The target was Group-specific protein from Bacillus cereus.

Target sequence: MNNRRLEFDYKTASCADLGHGLKRYYWMKEIQIVGNEYLDIQLAVQENQAVIGTGFSTHPLQNIYGVGTRPIYQFIMIISLYNAEAANVETKVLLNVWAMAIEWSER

Starting minibinder sequence: SEQEFVVEAVIEELEERAGDNPALRRLRAALRRYGRRNRGRITQDAGFELIMEAYSEADEDDRPDALKLFEVFQEYVARNQ

Predicted complex (target, then binder):
């Protein structure tokens, strides 16, 4: 099954350096999701980093649920969203997504 | 530790680059209220939270202005890190 996918990478993120090799990447984007559809959010940090946490929120709160997360590589995560509204109802929200990353290399 | 920014400097940047509009007026009030409780300073995360609240509270016609505020703040943070 191939969901619609939005891709975010570190080049477009706001980044907070939290020290100790920890960084938090942050994206916000206005999105539209039709009811009874899925949307995948792909988050990529730098290739020399590992994602150790991720999350999302919508503003305002809506019937949009996180139905899964999965890594592709240590530096890429996918969050799958589902809009539980009726088919043909379009929901427009401000999506906030974030990834916590740590520098990760075997040297 | 997370970098902090001077609230009044953030407001000045927003006013210069986003212009006067109902979304900015609401965000400015929220920023000043936050600053009074936090020695005139704000973190990146708190700033984005206030912007997301402003978007949620905005009428549909004002939401593009709220998104502009996000863009301006994001660029300001990037320049000052």
């Amino acid at each position: 099954m191939n969901n619609r996918r939005l891709e975010f990478d570190y080049k477009t993120a706001s980044c907070a350096d939290l020290g100790h090799g920890l960084k938090r990447y942050y994206w916000m984007k206005e999105i539209q999701i039709v009811g009874n559809e899925y949307l995948d959010i792909q988050l990529a940090v730098q290739e020399n980093q590992a994602v150790i946490g991720t999350g999302f929120s919508t503003h305002p709160l809506q019937n949009i649920y996180g139905v899964g997360t999965r890594p592709i590589y240590q530096f890429i995560m996918i969050i799958s969203l589902y809009n539980a509204e009726a088919a043909n109802v379009e929901t427009k929200v401000l999506l906030n997504v974030w990834a916590m990353a740590i520098e990760w290399s075997e040297r | 530790s997370e970098q902090e920014f001077v609230v009044e400097a953030v407001i000045e940047e927003l006013e210069e680059r986003a212009g006067d509009n109902p979304a900015l007026r609401r965000l400015r009030a929220a920023l000043r209220r936050y600053g009074r409780r936090n020695r005139g300073r704000i973190t990146q995360d708190a700033g984005f939270e206030l912007i997301m609240e402003a978007y949620s509270e905005a009428d549909e016609d004002d939401r593009p202005d709220a998104l502009k505020l996000f863009e301006v703040f994001q660029e300001y943070v990037a320049r000052n890190q």

All structures and outcomes described here came from computational prediction rather than measurement, and real binding may differ.

The first design changed binder Leu67 to Arg, and predicted affinity decreased. Neither the starting binder nor this variant could be placed reliably on the target, so no contacts explained the difference. The starting sequence remained the template, the best design so far and the basis for the next changes.

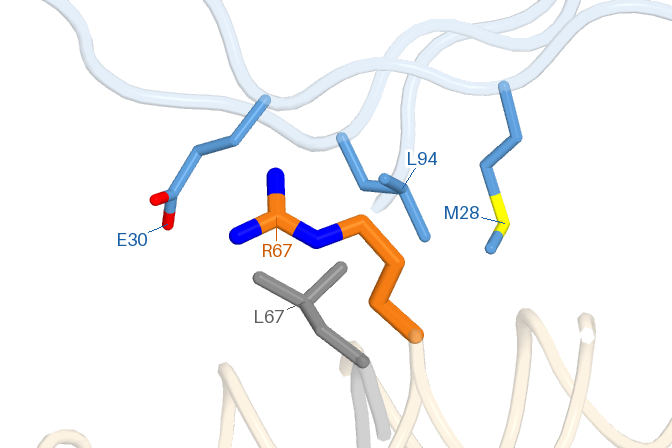
Binder Leu67 to Arg near target Met28, Glu30 and Leu94, with the old side chain gray, the new one orange and target residues blue. Each close-up shows one of several predicted models, with close polar atoms joined by dashes; the description keeps to bonds found in a majority of the models.

Changing Asp45 to Leu together with Arg63 to His gave much higher predicted affinity. A defined binding mode emerged, in which Leu45, in the binder's third helix, packed against target Arg24 and Tyr26, and His63, in the fourth, hydrogen-bonded to target Lys92. Leucine suits an aromatic ring and the aliphatic stem of arginine, while a largely neutral histidine may sit beside lysine more easily than arginine does. The gain could not be divided between the changes, and both entered the template.

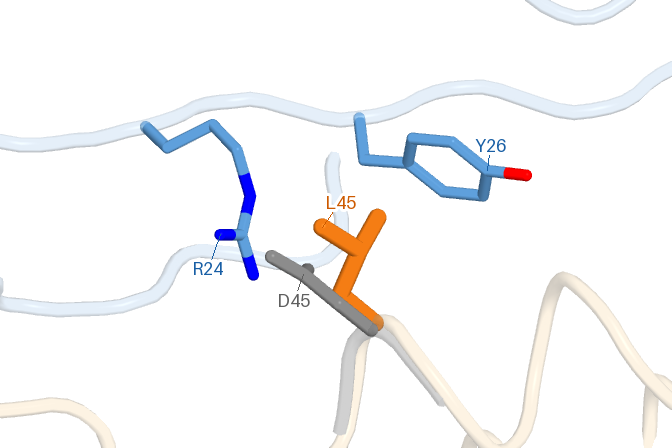
Binder Asp45 to Leu, with target Arg24 and Tyr26.

With His63 changed to Asp, predicted affinity was lower. The aspartate replaced the hydrogen bond to target Lys92 with a salt bridge, but also lay close to the negatively charged target Glu30. That repulsion probably outweighed the new pairing, and His63 was retained.

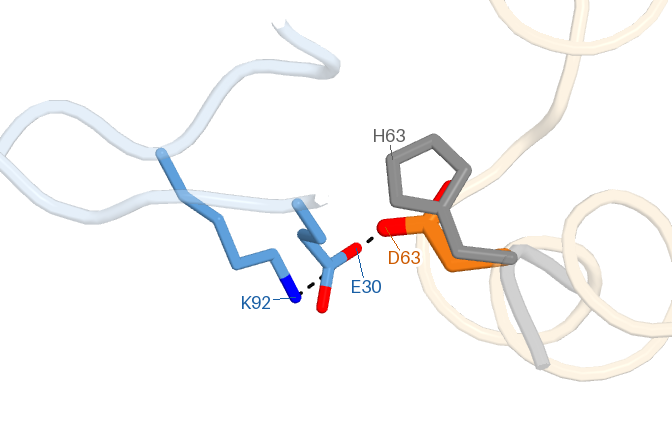
Binder His63 to Asp, with target Glu30 and Lys92.

The next design combined Gln44 to Arg with Leu67 to Asp, and predicted affinity fell sharply. In the template, Gln44 grazed target Ser14, Cys15 and Arg24, while Leu67 packed against target Glu30. The variant had no dependable binding mode. Each change would have brought a charge near a like one on the target, at Arg24 and Glu30 respectively, so either could have been responsible.

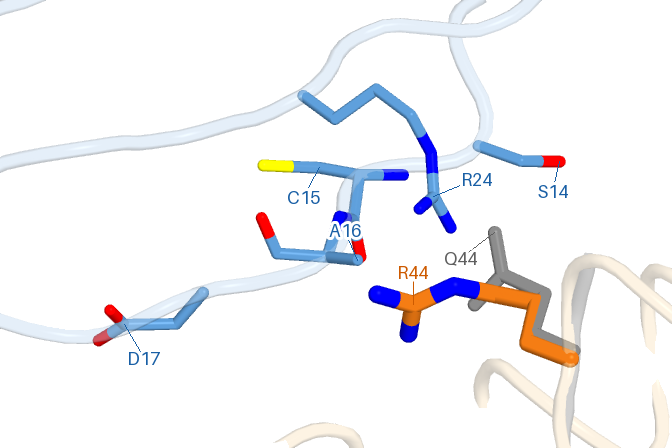
Binder Gln44 to Arg, overlaid on the template's pose, with target Ser14, Cys15, Ala16, Asp17 and Arg24.

Glu2 to Trp also caused a large decrease in predicted affinity. From the binder's N-terminal loop, Glu2 had formed a salt bridge with target Arg24. Tryptophan is bulky and uncharged, and with it the binder's position became uncertain, suggesting that the charge pair helped to anchor this end of the chain.

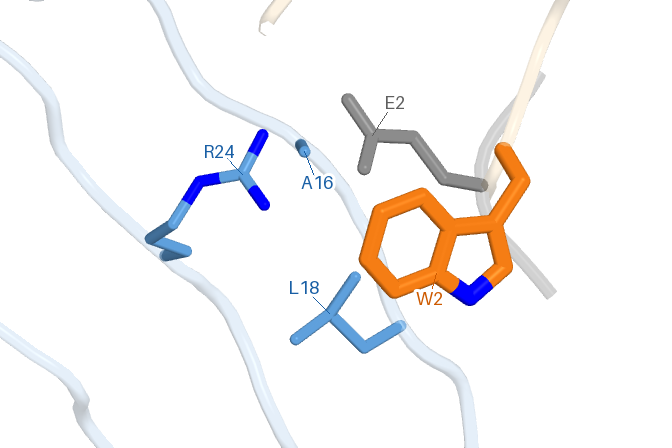
Binder Glu2 to Trp, with target Ala16, Leu18 and Arg24.

Changing Ser56 to Trp left predicted affinity essentially unchanged. The serine, in the third helix, had only brushed target His59 and Pro60. Tryptophan packed against His59, but binder Met52 lost its packing with target Met28 and Asn96. The gain and losses may have cancelled, and the template kept Ser56.

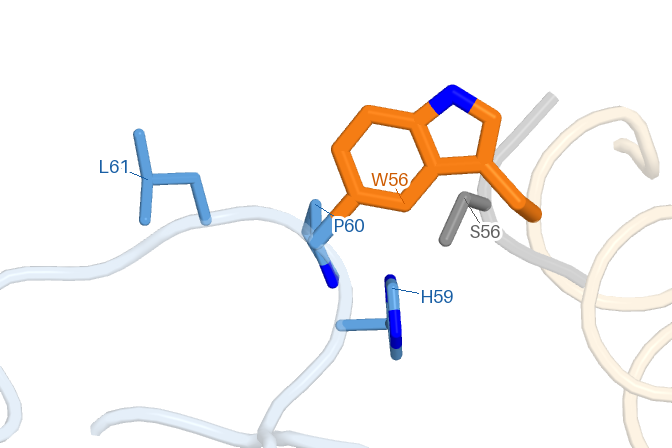
Binder Ser56 to Trp, with target His59, Pro60 and Leu61.

A design carrying Ser1 to Tyr, Glu2 to Ile and Leu45 to Arg had much lower predicted affinity. No reliable complex was obtained. Ser1 had made only slight contact with target Asp17 and Leu18, but the other two residues had both engaged target Arg24. Isoleucine could not keep the salt bridge, and arginine would have put a positive charge where leucine had packed on target Arg24 and Tyr26. Their separate effects were unresolved.

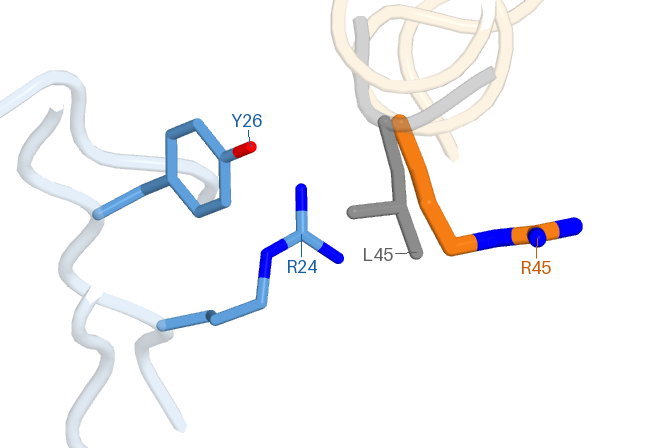
Binder Leu45 to Arg, overlaid on the template's pose, with target Arg24 and Tyr26.

Phe48 to Leu decreased predicted affinity. Projecting from the third helix, the phenylalanine had covered target Ser14, Tyr26 and Met28, whereas leucine reached only Tyr26. Target Ser14 also exchanged its hydrogen bond with binder Gln74 for one with binder Gln44, although Gln74 still packed against it. The broad aromatic ring apparently covered this stretch of strands better than the smaller side chain.

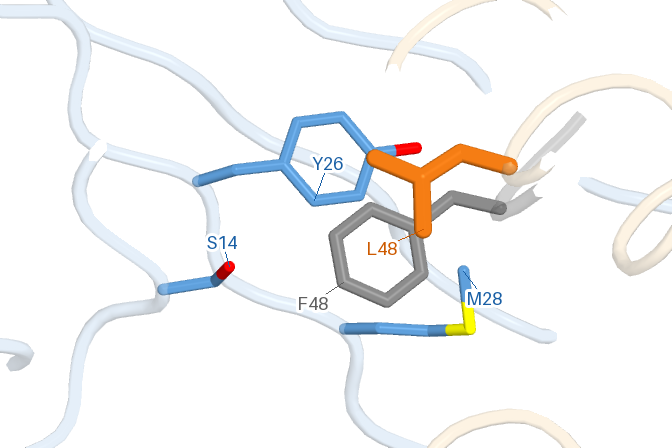
Binder Phe48 to Leu, with target Ser14, Tyr26 and Met28.

When Gln44 to Glu, Tyr55 to His and Ser56 to Glu were made together, predicted affinity was far lower. The binder no longer had a well-defined placement. Gln44 and Ser56 had touched the target only lightly, while Tyr55, in the third helix, had hydrogen-bonded to target Glu30 and packed against it and Leu94. The shorter histidine may have failed to preserve those contacts, though the two added negative charges could also have contributed.

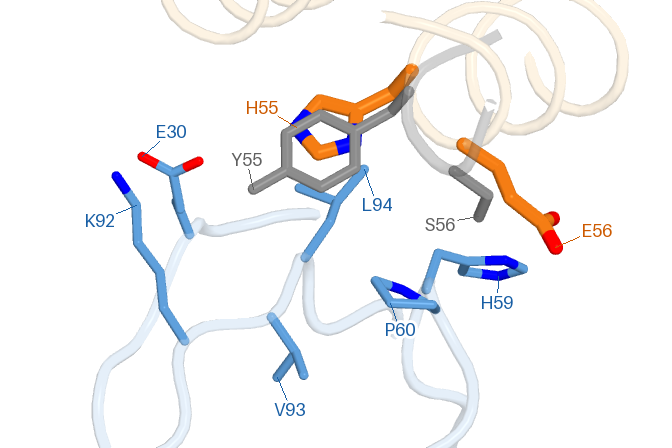
Binder Tyr55 to His and Ser56 to Glu, with target Glu30, His59, Pro60, Lys92 and Leu94.

Pairing Ser1 to Glu with Leu45 to Asp lowered predicted affinity. Glu1 skimmed target Asp17 and Leu18 just as serine had. Asp45 formed a salt bridge with target Arg24 but gave up the leucine's packing on target Arg24 and Tyr26. This suggested that nonpolar packing was worth more here than a charge pair, although an effect of Glu1 could not be excluded.

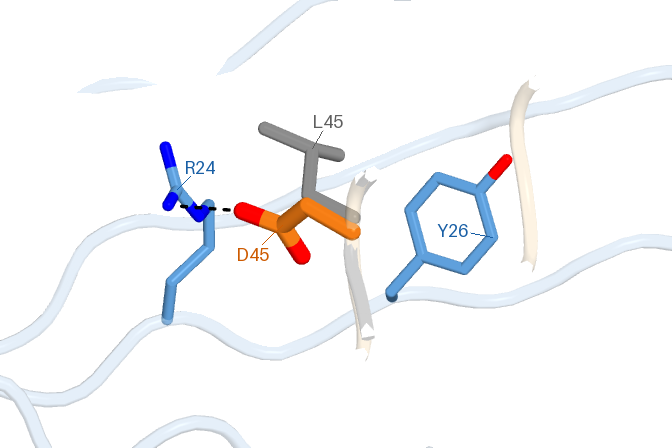
Binder Leu45 to Asp, with target Arg24 and Tyr26.

Ser1 to Gln, Leu45 to Phe and Phe48 to Val together produced a steep drop in predicted affinity. The binding mode became uncertain. Ser1 had been marginal, but Leu45 and Phe48 had both rested on target Tyr26, one helical turn apart. Enlarging the first and shrinking the second may have spoiled that fit despite keeping both nonpolar. A cost from valine would agree with the earlier result for Leu48, but was not isolated.

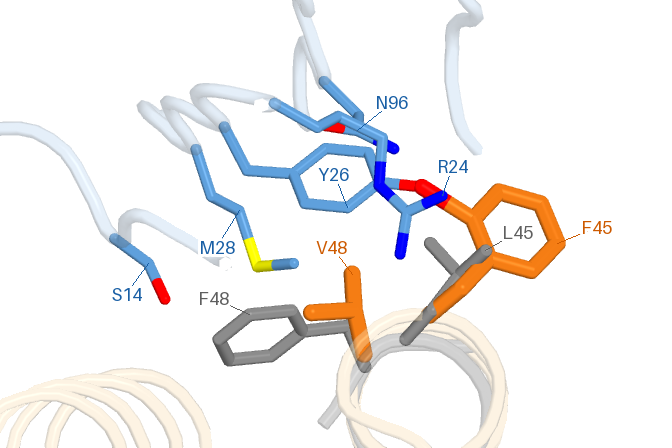
Binder Phe48 to Val and Leu45 to Phe, with target Ser14, Arg24, Tyr26, Met28 and Asn96.

Changing Met52 to Ser greatly increased predicted affinity. The methionine, in the third helix, had packed against target Met28, His59 and Asn96. Serine gave up the Met28 contact, stayed against His59 and hydrogen-bonded to Asn96. A small hydroxyl-bearing residue probably suited these polar neighbours better and may have let the helix settle more comfortably. This design became the template.

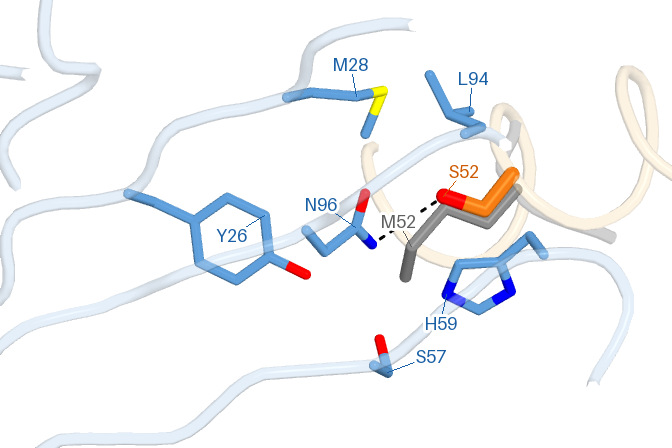
Binder Met52 to Ser, with target Met28, His59 and Asn96 among the surrounding residues.

Ile51 to Pro made predicted affinity much lower. The isoleucine had scarcely contacted target Met28, so lost packing seemed insufficient to explain why the variant could not be positioned reliably. Proline lacks the backbone hydrogen that a helix needs, and it likely distorted the third helix between binder Phe48 and Ser52.

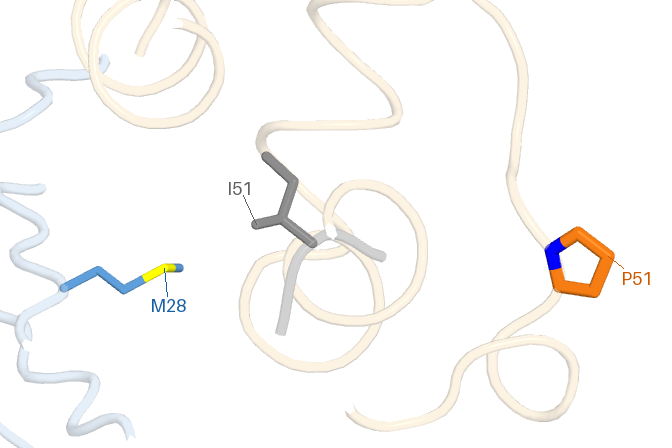
Binder Ile51 to Pro, overlaid on the template's pose, with target Met28.

With Glu2 to Asp, Gln3 to Pro and Phe70 to Ile combined, predicted affinity increased. Asp2 preserved the salt bridge with target Arg24 but lost the packing that Glu2 had made in this template with target Ala16 and Leu18. Pro3 packed on Ala16, where glutamine had lacked any consistent contact, and may have stiffened the loop. In the fourth helix, Ile70 kept the phenylalanine's contact with target Met28 and added target Leu94. Binder Gln44 also gained a hydrogen bond to target Arg24, while binder Gln74 lost its bond to target Ser14. No single change could be credited, and all three passed into the template.

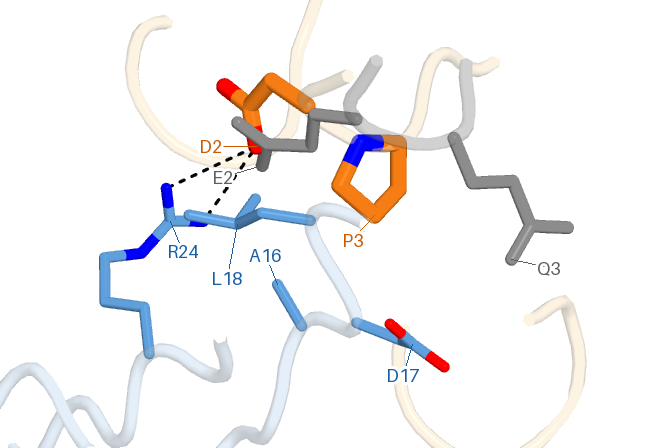
Binder Glu2 to Asp and Gln3 to Pro, with target Ala16, Asp17, Leu18 and Arg24.

Tyr55 to Arg markedly decreased predicted affinity. The tyrosine's hydrogen bond to target Glu30 and its packing on target Glu30 and Leu94 gave way to an ill-defined complex. Arginine could in principle pair with the glutamate, but probably could not reproduce the placement of a rigid ring and its hydroxyl.

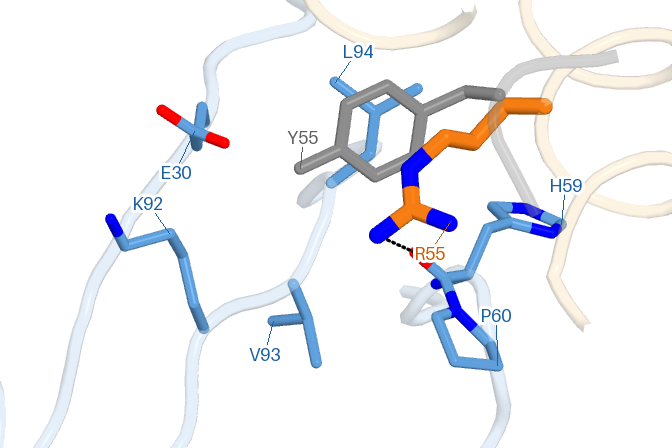
Binder Tyr55 to Arg, with target Glu30, His59, Pro60, Lys92, Val93 and Leu94.

For Tyr55 to Phe, predicted affinity was likewise much lower. The ring still packed on target Leu94, but both the hydrogen bond and the packing with target Glu30 disappeared, as did the salt bridge between binder Glu60 and target Lys92. Since only a hydroxyl had been removed, that group appeared to hold this part of the interface in register. Tyr55 was retained.

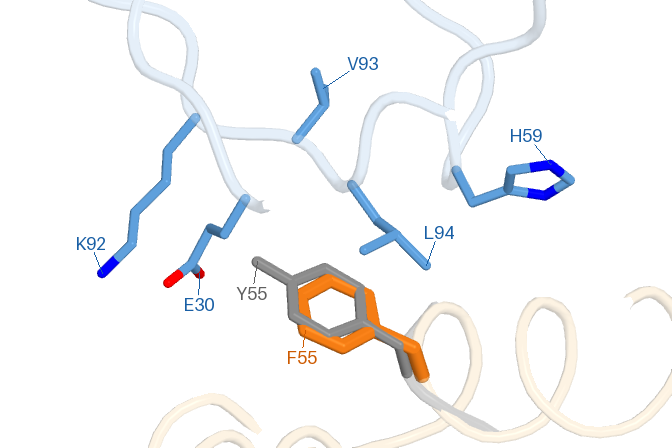
Binder Tyr55 to Phe, with target Glu30, His59, Lys92, Val93 and Leu94.

The best design overall carried Glu2 to Asp, Gln3 to Pro, Asp45 to Leu, Met52 to Ser, Arg63 to His and Phe70 to Ile. It had a confidently modelled interface and far higher predicted affinity than the starting binder.

Final sequence: SDPEFVVEAVIEELEERAGDNPALRRLRAALRRYGRRNRGRITQLAGFELISEAYSEADEDDHPDALKLIEVFQEYVARNQ

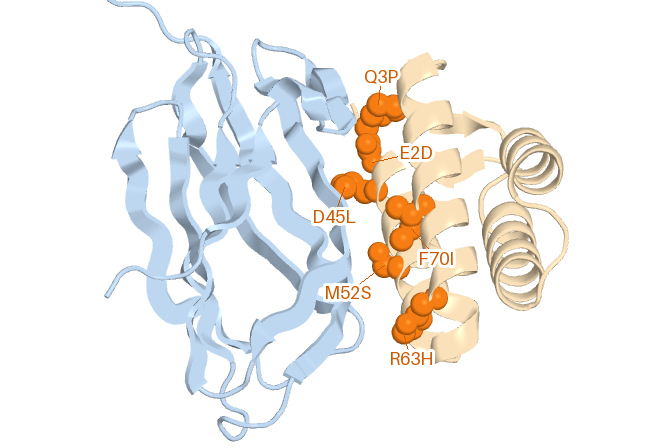
The final complex, with the target pale blue, the binder pale orange and side chains that differ from the start shown as orange spheres.

The predictions favored a binder that laid its third and fourth helices across the target's strands. Nonpolar packing came from binder Leu45 on target Arg24 and Tyr26, Phe48 on Ser14, Tyr26 and Met28, Leu67 on Glu30, and Ile70 on Met28 and Leu94. The best-supported polar preferences were tyrosine at binder position 55, with its hydroxyl on target Glu30, and a small serine at 52, bonded to target Asn96. Binder Glu60 and His63 engaged target Lys92, while an acidic residue at binder position 2 and Gln44 held target Arg24. At the chain ends, binder Ser1 and Gln81 hydrogen-bonded to the backbones of target Leu18 and Cys15 respectively, and binder Pro3 rested on target Ala16.

The predictions disfavored losing the hydroxyl at binder position 55, the ring at 48 or the charge at 2, as well as proline within the third helix and an acidic side chain close to target Glu30. Designs with a charged residue at binder position 45 also fared worse, though always alongside other changes, and extra bulk at 56 brought no predicted benefit.